# Editing a nanobody against ribosomal protein bL21

The target is bL21, a protein of the large ribosomal subunit, from an FCB group bacterium: MYAIVEIAGQQFKVEKDQNLFVHRLNAHNEGESLSFDKVLLVDNGGNVKVGTPTVEGAKVTATVLEHLKGDKVIVFKKKRRKGYQKQNGHRQQFTKIKIDGITA

The starting binder is a 125-residue nanobody: QVQLQESGGGLVQAGGSLRLSCAASGRTSSIFMRGWFRKAPGKEREFVAAIFYIFGDDYYADSVKGRFAFSRDNAKNTVYLQMNSLKPEDTAVYYCVAYTTSLDGGHPNGNYYYWGQGTQVTVSS

Predicted complex (target, then binder):
């Protein structure tokens, strides 16, 4: 069983017990349980449901494992700083989460 | 803004075939999903087929698996639905959809979901 879910503006294909790196979830602490309801697709053993735009009643639950700052980022085509802030303008900020389950 | 135009619907006998087309125009570079839904009279709109471009996989409803095939022509920003072995229960208005992501200043601004006007498919027994 897997789902396609939108987290922090990006789409991810997820399954139970998977670890993901998503854009930093600033409002949430390490160890916190989260629920994502922007589920675009659920595939349950070949039975596919696609939302219009979201699958009604579907949720993806996850636990925040850690917040990370990228200290080494290879950015092809756009290596230049954008000039937002010198100290962390080009540090990519991520949150590692564990997918606890998919309710559909 | 994305505009979708379906074509290829019509009347066909059971067992026959049709190919639907959906051309996209406008700001198509942010499309991450294209798909087909259908609505029969007295029924809710139902999923038929889709592709999520970043994953490259095709998805089908159980009722059409093995009979319908999704394809695309990226140069024309067009997706197709080849419908074979048509049954009277396939009679519906078929809508194409496109899901897009909009970015503002390098940050996600939201997702936008566009629907075509629909094309009628009628399968006679």
């Amino acid at each position: 069983m897997y789902a396609i879910v939108e987290i922090a503006g990006q789409q991810f294909k997820v399954e139970k017990d998977q670890n993901l790196f998503v854009h930093r979830l600033n409002a949430h602490n390490e160890g916190e349980s989260l629920s994502f309801d922007k589920v675009l697709l659920v595939d349950n053993g070949g039975n596919v449901k696609v939302g219009t735009p979201t699958v009604e009643g579907a949720k993806v639950t996850a636990t925040v494992l850690e917040h990370l700052k990228g200290d080494k980022v290879i950015v092809f085509k756009k290596k230049r700083r954008k000039g937002y802030q010198k100290q962390n303008g080009h540090r990519q900020q991520f949150t590692k989460i564990k997918i606890d389950g998919i309710t559909a | 803004q994305v505009q979708l135009q379906e074509s290829g619907g019509g009347l066909v006998q059971a067992g026959g075939s049709l190919r639907l087309s959906c051309a996209a125009s406008g700001r198509t570079s942010s499309i991450f999903m294209r798909g087909w839904f259908r609505k029969a009279p007295g029924k809710e709109r139902e999923f038929v087929a889709a592709i999520f471009y970043i994953f490259g996989d095709d998805y089908y409803a159980d009722s059409v698996k093995g009979r319908f095939a999704f394809s695309r022509d990226n140069a024309k920003n067009t997706v197709y639905l080849q419908m074979n072995s048509l049954k009277p229960e396939d009679t519906a208005v078929y809508y194409c959809v496109a899901y897009t992501t909009s970015l503002d200043g390098g940050h996600p601004n939201g997702n936008y979901y566009y629907w075509g006007q629909g094309t009628q498919v009628t399968v006679s027994s």

Numbering is sequential along each chain and follows no antibody scheme. The structures and binding effects described here are all predictions, with no measurements behind them.

The site combines a hydrophobic patch on the target's strands (Y2, I4, F12, L40, L41, V48 and V50) with the polar Q11 and K13 and a loop running from G51 to P53. The binder meets the strands with F32 in CDR1, F52, F55 and Y59 in CDR2, and framework F37 and F47. Its D57 pairs with target K13, while Y99 and Y113 in CDR3 and framework W115 lie against the loop.

Each design is compared with the working design, the best so far, which at first is the starting binder.

## Design 1: F55L/Y59D

F55L/Y59D makes the nanobody a worse binder in the prediction. In the working design, F55 covers target I4, F12 and K13, and Y59 lies across target Y2, I4, L41 and V48. The variant cannot be placed with confidence, so its contacts are unknown. Leucine offers less surface than phenylalanine, and aspartate would bring a charge to a greasy patch; either could be responsible.

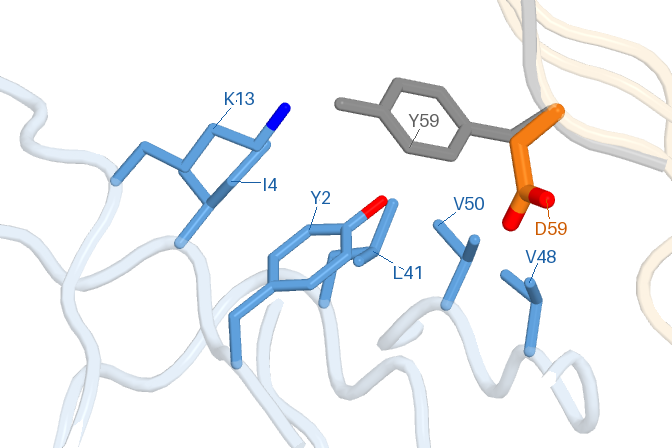
Y59D overlaid on the earlier pose near target Y2, I4, L41 and V48, with the old side chain gray, the new one orange and target residues blue. Only one of the repeated predictions is pictured each time, with dashes for its possible hydrogen bonds; some don't hold up in repeat predictions, and the text doesn't count them.

## Design 2: F52S/Y59R

Assuming the binder acquires F52S/Y59R, the complex is expected to be less stable. F52 normally rests on target I4, L40 and L41, so two aromatic rings leave the same patch, replaced by a small hydroxyl side chain and a long cation. That is a plausible cause, though no reliable pose emerges to confirm it.

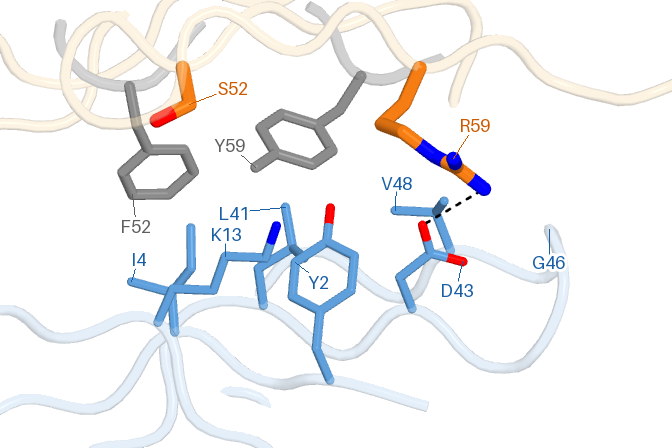
Y59R and F52S with target Y2, I4, L41 and V48.

## Design 3: F52A/I54T

With F52A/I54T, predicted affinity stays about where it was. A52 only grazes target I4 and gives up L40 and L41, while T54 loses the faint contact I54 had with target Q11. The contacts do not explain why so much lost packing costs so little. The result does suggest that Y59R was the larger problem in design 2. The starting binder remains the working design.

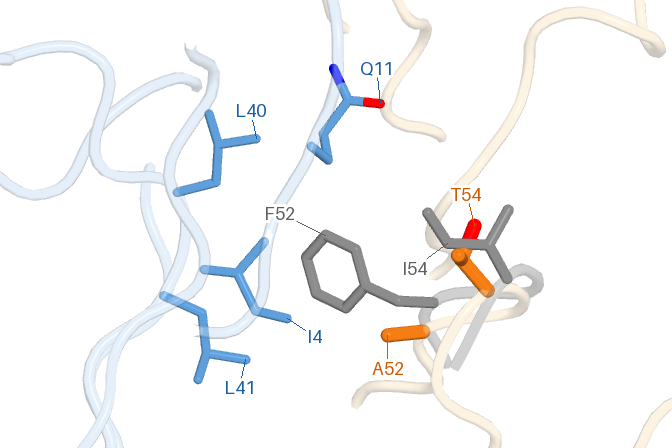
F52A and I54T with target I4, Q11, L40 and L41.

## Design 4: F32V/D57S/Y99M

With F32V/D57S/Y99M, the binder's modelled hold on the target loosens. The edits remove the ring lying on target Q11 and L40, the carboxylate paired with target K13, and the tyrosine that hydrogen-bonds to the target G51 backbone beside P53. No dependable pose results, and the loss cannot be assigned to any one edit.

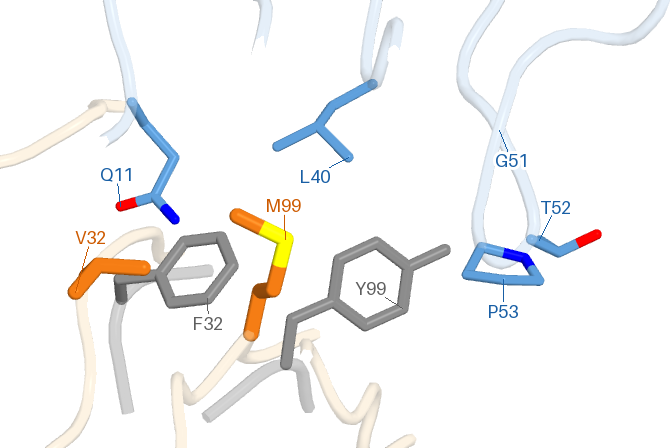
Y99M and F32V with target Q11, L40, G51 and P53.

## Design 5: F52L/Y59I

The binder with F52L/Y59I is predicted to underperform the working design. Both replacements are hydrophobic, yet its position over target I4 and L41 becomes uncertain. Since position 52 tolerated alanine, suspicion falls on position 59, where a branched aliphatic group may lack the reach and flat face of tyrosine.

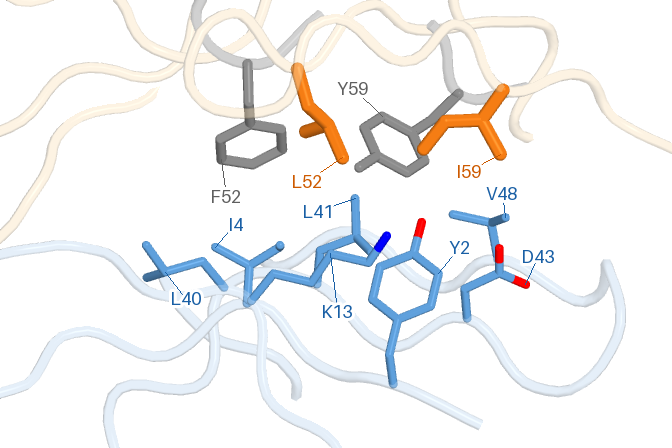
Y59I and F52L with target Y2, I4, L40, L41 and V48.

## Design 6: I54R/Y113A

For I54R/Y113A, computed binding is higher. Where I54 merely brushed target Q11, R54 lies along it and hydrogen-bonds to its backbone. Arginine suits such a spot, with a long aliphatic stem for packing and hydrogen-bond donors at the tip. A113 loses the tyrosine's contact with target P53, which makes R54 the likelier source of the gain, although the edits are not tested apart. This becomes the working design.

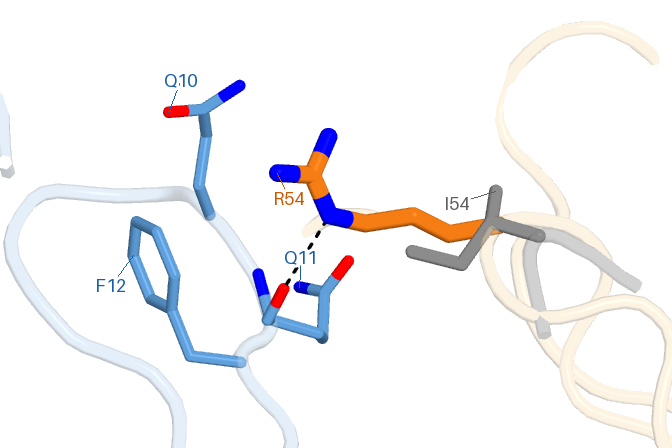
I54R with target Q10, Q11 and F12.

## Design 7: F32Q/F55K/S102E

F32Q/F55K/S102E makes the predicted binding much worse, and the pose is no longer trustworthy. Polar side chains replace the rings that cover target I4, Q11, F12, K13 and L40. Charge may add to the damage: K55 would sit near target K13, and E102 replaces a serine that hydrogen-bonds to target E6, so both risk repulsion.

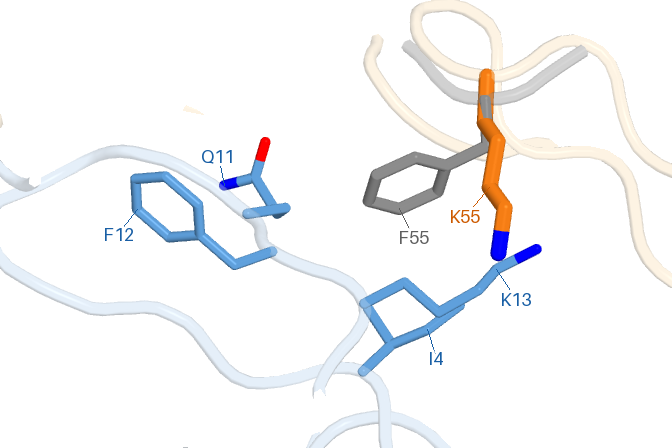
F55K overlaid on the earlier pose with target I4, Q11, F12 and K13.

## Design 8: R54F/L103M

Assuming R54F/L103M, the modelled complex is far less stable, with no convincing placement of the binder. L103 had only a glancing contact with target E6, so R54F is the more obvious suspect. A phenyl ring cannot replace arginine's hydrogen bond to the target Q11 backbone. Isoleucine lacked that bond too and still docked, so the ring's rigid bulk may also matter.

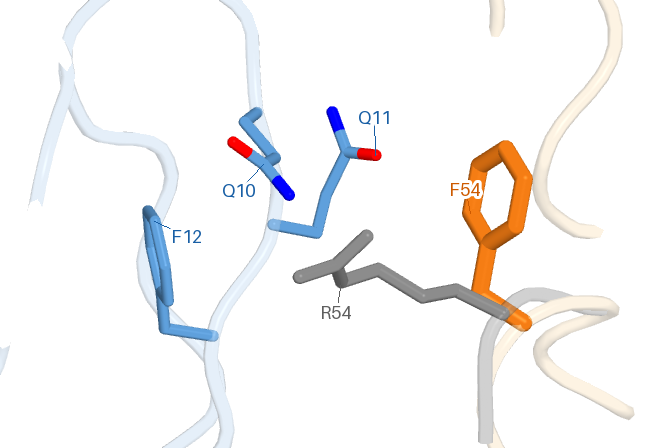
R54F with target Q10, Q11 and F12.

## Design 9: F32N/F55D

In the event of F32N/F55D, predicted affinity drops sharply, and the binder again has no well-defined pose. An aspartate at 55 might seem a good partner for target K13, but F55 also covers target I4 and F12, and N32 offers little to target L40. With design 7, this suggests that at least one of these positions needs a large nonpolar surface.

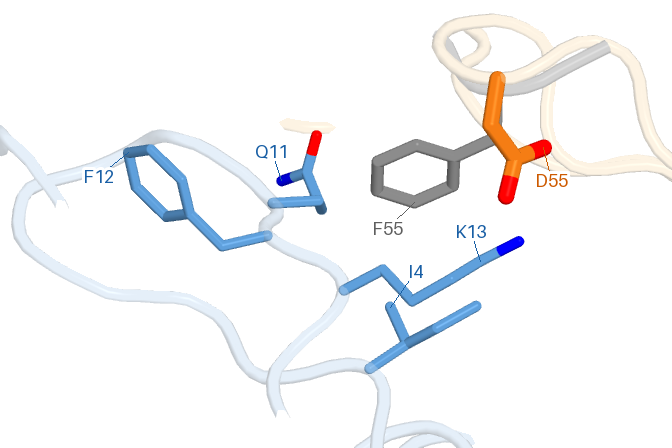
F55D overlaid on the earlier pose with target I4, Q11, F12 and K13.

## Design 10: F52W/D57E/S102E

With F52W/D57E/S102E, the computed hold on the target is essentially unchanged. W52 keeps target I4, L40 and L41, extends to V50 and hydrogen-bonds to Q11, while E57 preserves the salt bridge with target K13. E102 loses the serine's bond to target E6, which binder N111 now engages, and binder Y59 loses a hydrogen bond to target K13. Gains and losses may cancel, and the edits are not kept. S102E is tolerated here, which points to the aromatic losses as the trouble in design 7.

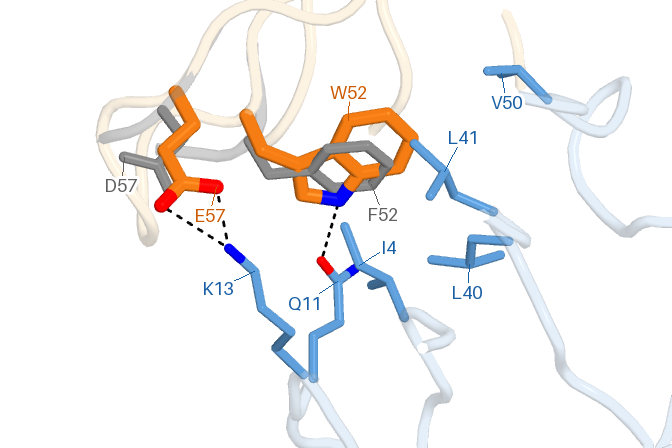
F52W and D57E with target I4, Q11, K13, L40, L41 and V50.

## Design 11: F52D/R54N/L103R

The F52D/R54N/L103R binder falls short of the working design in the prediction. D52 retains only target I4, N54 scarcely reaches target Q11 and loses the backbone bond, and R103 finds no lasting partner despite the nearby target E6. The neighbours shift too: binder F55 leaves target Q11, and Y59 trades target I4 and K13 for V48, although A113 picks up target P53. The lost arginine and a carboxylate on the hydrophobic patch are both plausible costs.

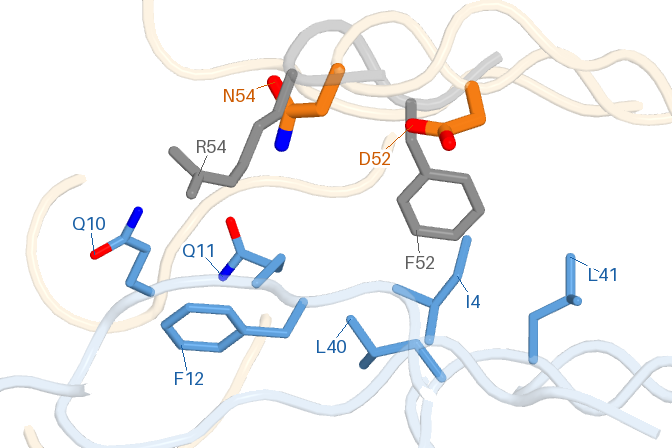
F52D and R54N with target I4, Q11, L40 and L41.

## Design 12: F32A/Y59R

For F32A/Y59R, predicted binding is much lower, and no pose is credible. Alanine is too short to stand in for F32 on target Q11 and L40. Arginine replaces a tyrosine that lies on target Y2, I4 and L41 and hydrogen-bonds to K13, probably putting like charges close together.

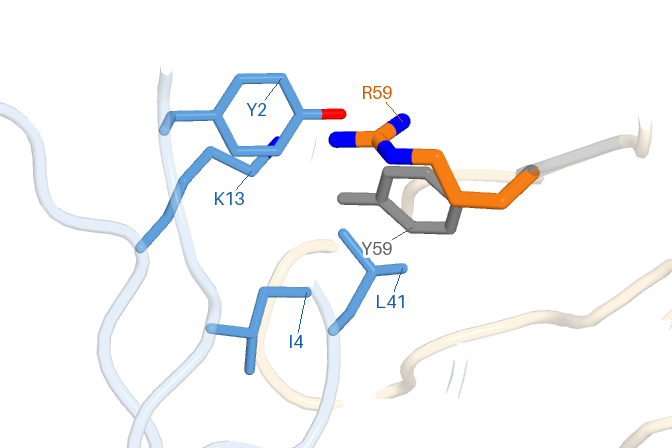
Y59R overlaid on the earlier pose with target Y2, I4, K13 and L41.

## Design 13: F32Y/Y99N

F32Y/Y99N makes the nanobody a far better binder, as modelled. Y32 keeps the ring on target Q11 and L40. N99 still lies against target P53 and bonds to the G51 backbone, and now bonds to the P53 backbone as well; a compact amide is well suited to an exposed loop backbone.

Elsewhere, binder P108 reaches target G9, A113 meets target T52, and N111 takes over target E6 from S102, while Y59 lets go of target Y2 and I4. The gain may reflect a better-seated CDR3, but the added hydroxyl at 32 could also contribute. Both edits enter the working design.

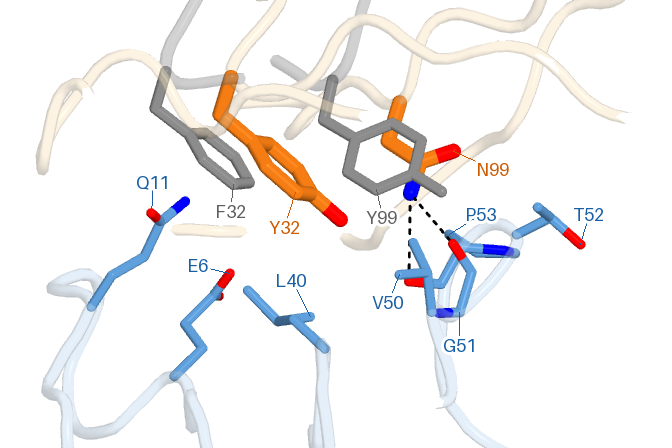
Y99N and F32Y with target Q11, L40, G51, T52 and P53.

## Design 14: R54S/Y112N/A113H

Assuming the binder takes on R54S/Y112N/A113H, the predicted complex is less stable. Little changes at the loop: N112 skims target P53 as the tyrosine did, and H113 contacts target T52 and P53 as the alanine did. The clear difference is S54, which hardly meets target Q11 and loses the backbone bond, again implicating the arginine.

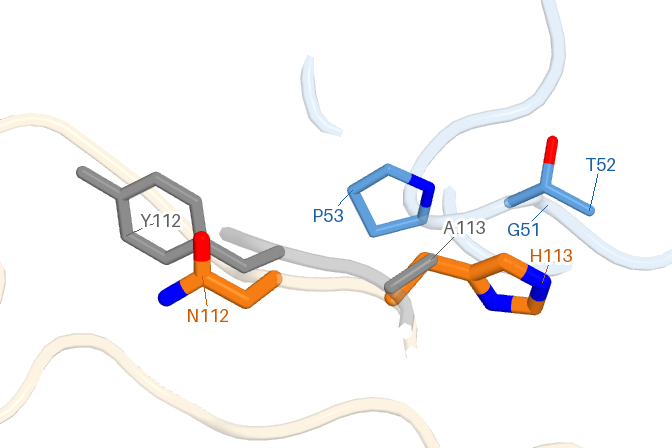
A113H and Y112N with target G51, T52 and P53.

## Design 15: D57E/T101M/Y112S

With D57E/T101M/Y112S, affinity is expected to increase. E57 keeps the salt bridge with target K13, and S112 remains marginal at target P53, which binder A113 no longer contacts. M101 exchanges threonine's hydrogen bond to target E6 for packing against E6 and G9. A flexible nonpolar chain can lie close to glycine, which has no side chain in the way. That may explain the gain, though no design isolates it. All three edits are carried forward.

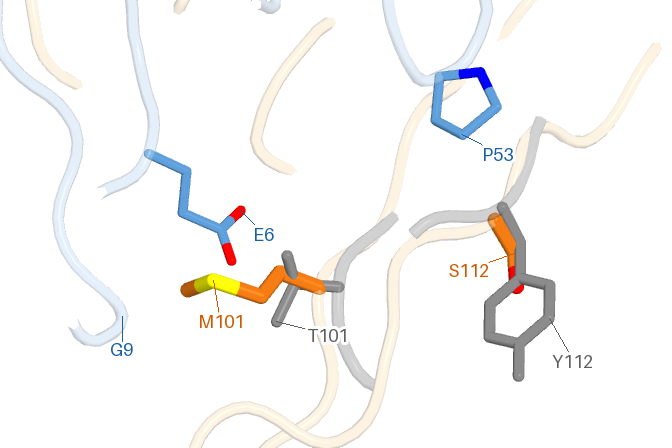
T101M and Y112S with target E6, G9 and P53.

## Design 16: G105A/N109T

With G105A/N109T, the modelled grip is about the same. Neither CDR3 position makes a persistent contact with the target before or after, which fits the lack of effect. The working design stands.

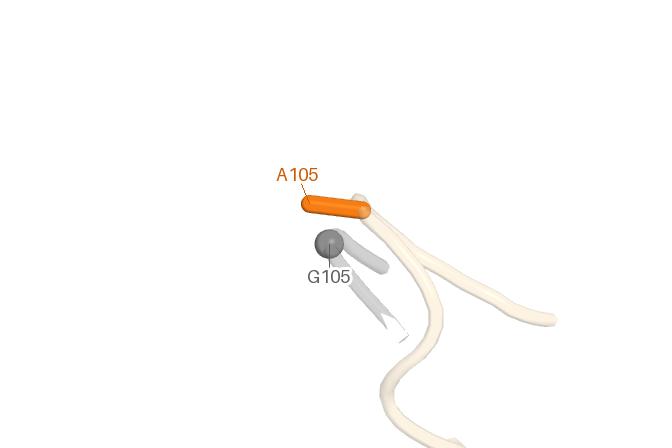
G105A, with no target residue close enough to be drawn.

## What the predictions favor

The best binder is design 15, which carries F32Y/I54R/D57E/Y99N/T101M/Y112S/Y113A. Its interface is confidently modelled, and it is predicted to bind far better than the start.

Its sequence is: QVQLQESGGGLVQAGGSLRLSCAASGRTSSIYMRGWFRKAPGKEREFVAAIFYRFGEDYYADSVKGRFAFSRDNAKNTVYLQMNSLKPEDTAVYYCVANTMSLDGGHPNGNSAYWGQGTQVTVSS

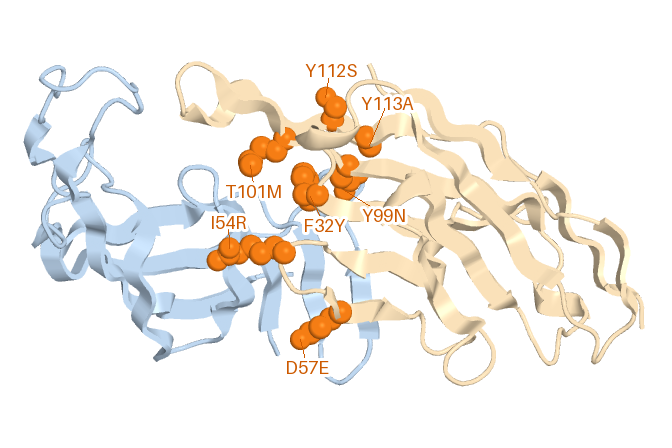
The final complex, with the target pale blue, the binder pale orange and side chains that differ from the start as orange spheres.

The predictions favor aromatic cover for the target's strands: binder Y32 on target Q11 and L40, F55 on target I4, F12 and K13, and Y59 on target L41. Every design that removes one of these rings does worse, though always alongside other edits. Position 52 is more forgiving, accepting alanine or tryptophan. Framework F37, F47 and W115 complete the packing on target V48, V50 and T52, and K65 bonds to the target G46 backbone, but none of these is varied.

Around that patch, the favored side chains are arginine at 54 for the target Q11 backbone, an acid at 57 for target K13, asparagine at 99 for the target G51 and P53 backbone, and methionine at 101 against target E6 and G9. Positions 112 and 113 can be small, and 105 and 109 appear to matter little.

The changes to avoid, on this computed evidence, are losing the rings at 32, 55 or 59, placing charges on the hydrophobic patch, and replacing R54 with a short polar side chain or a phenyl ring.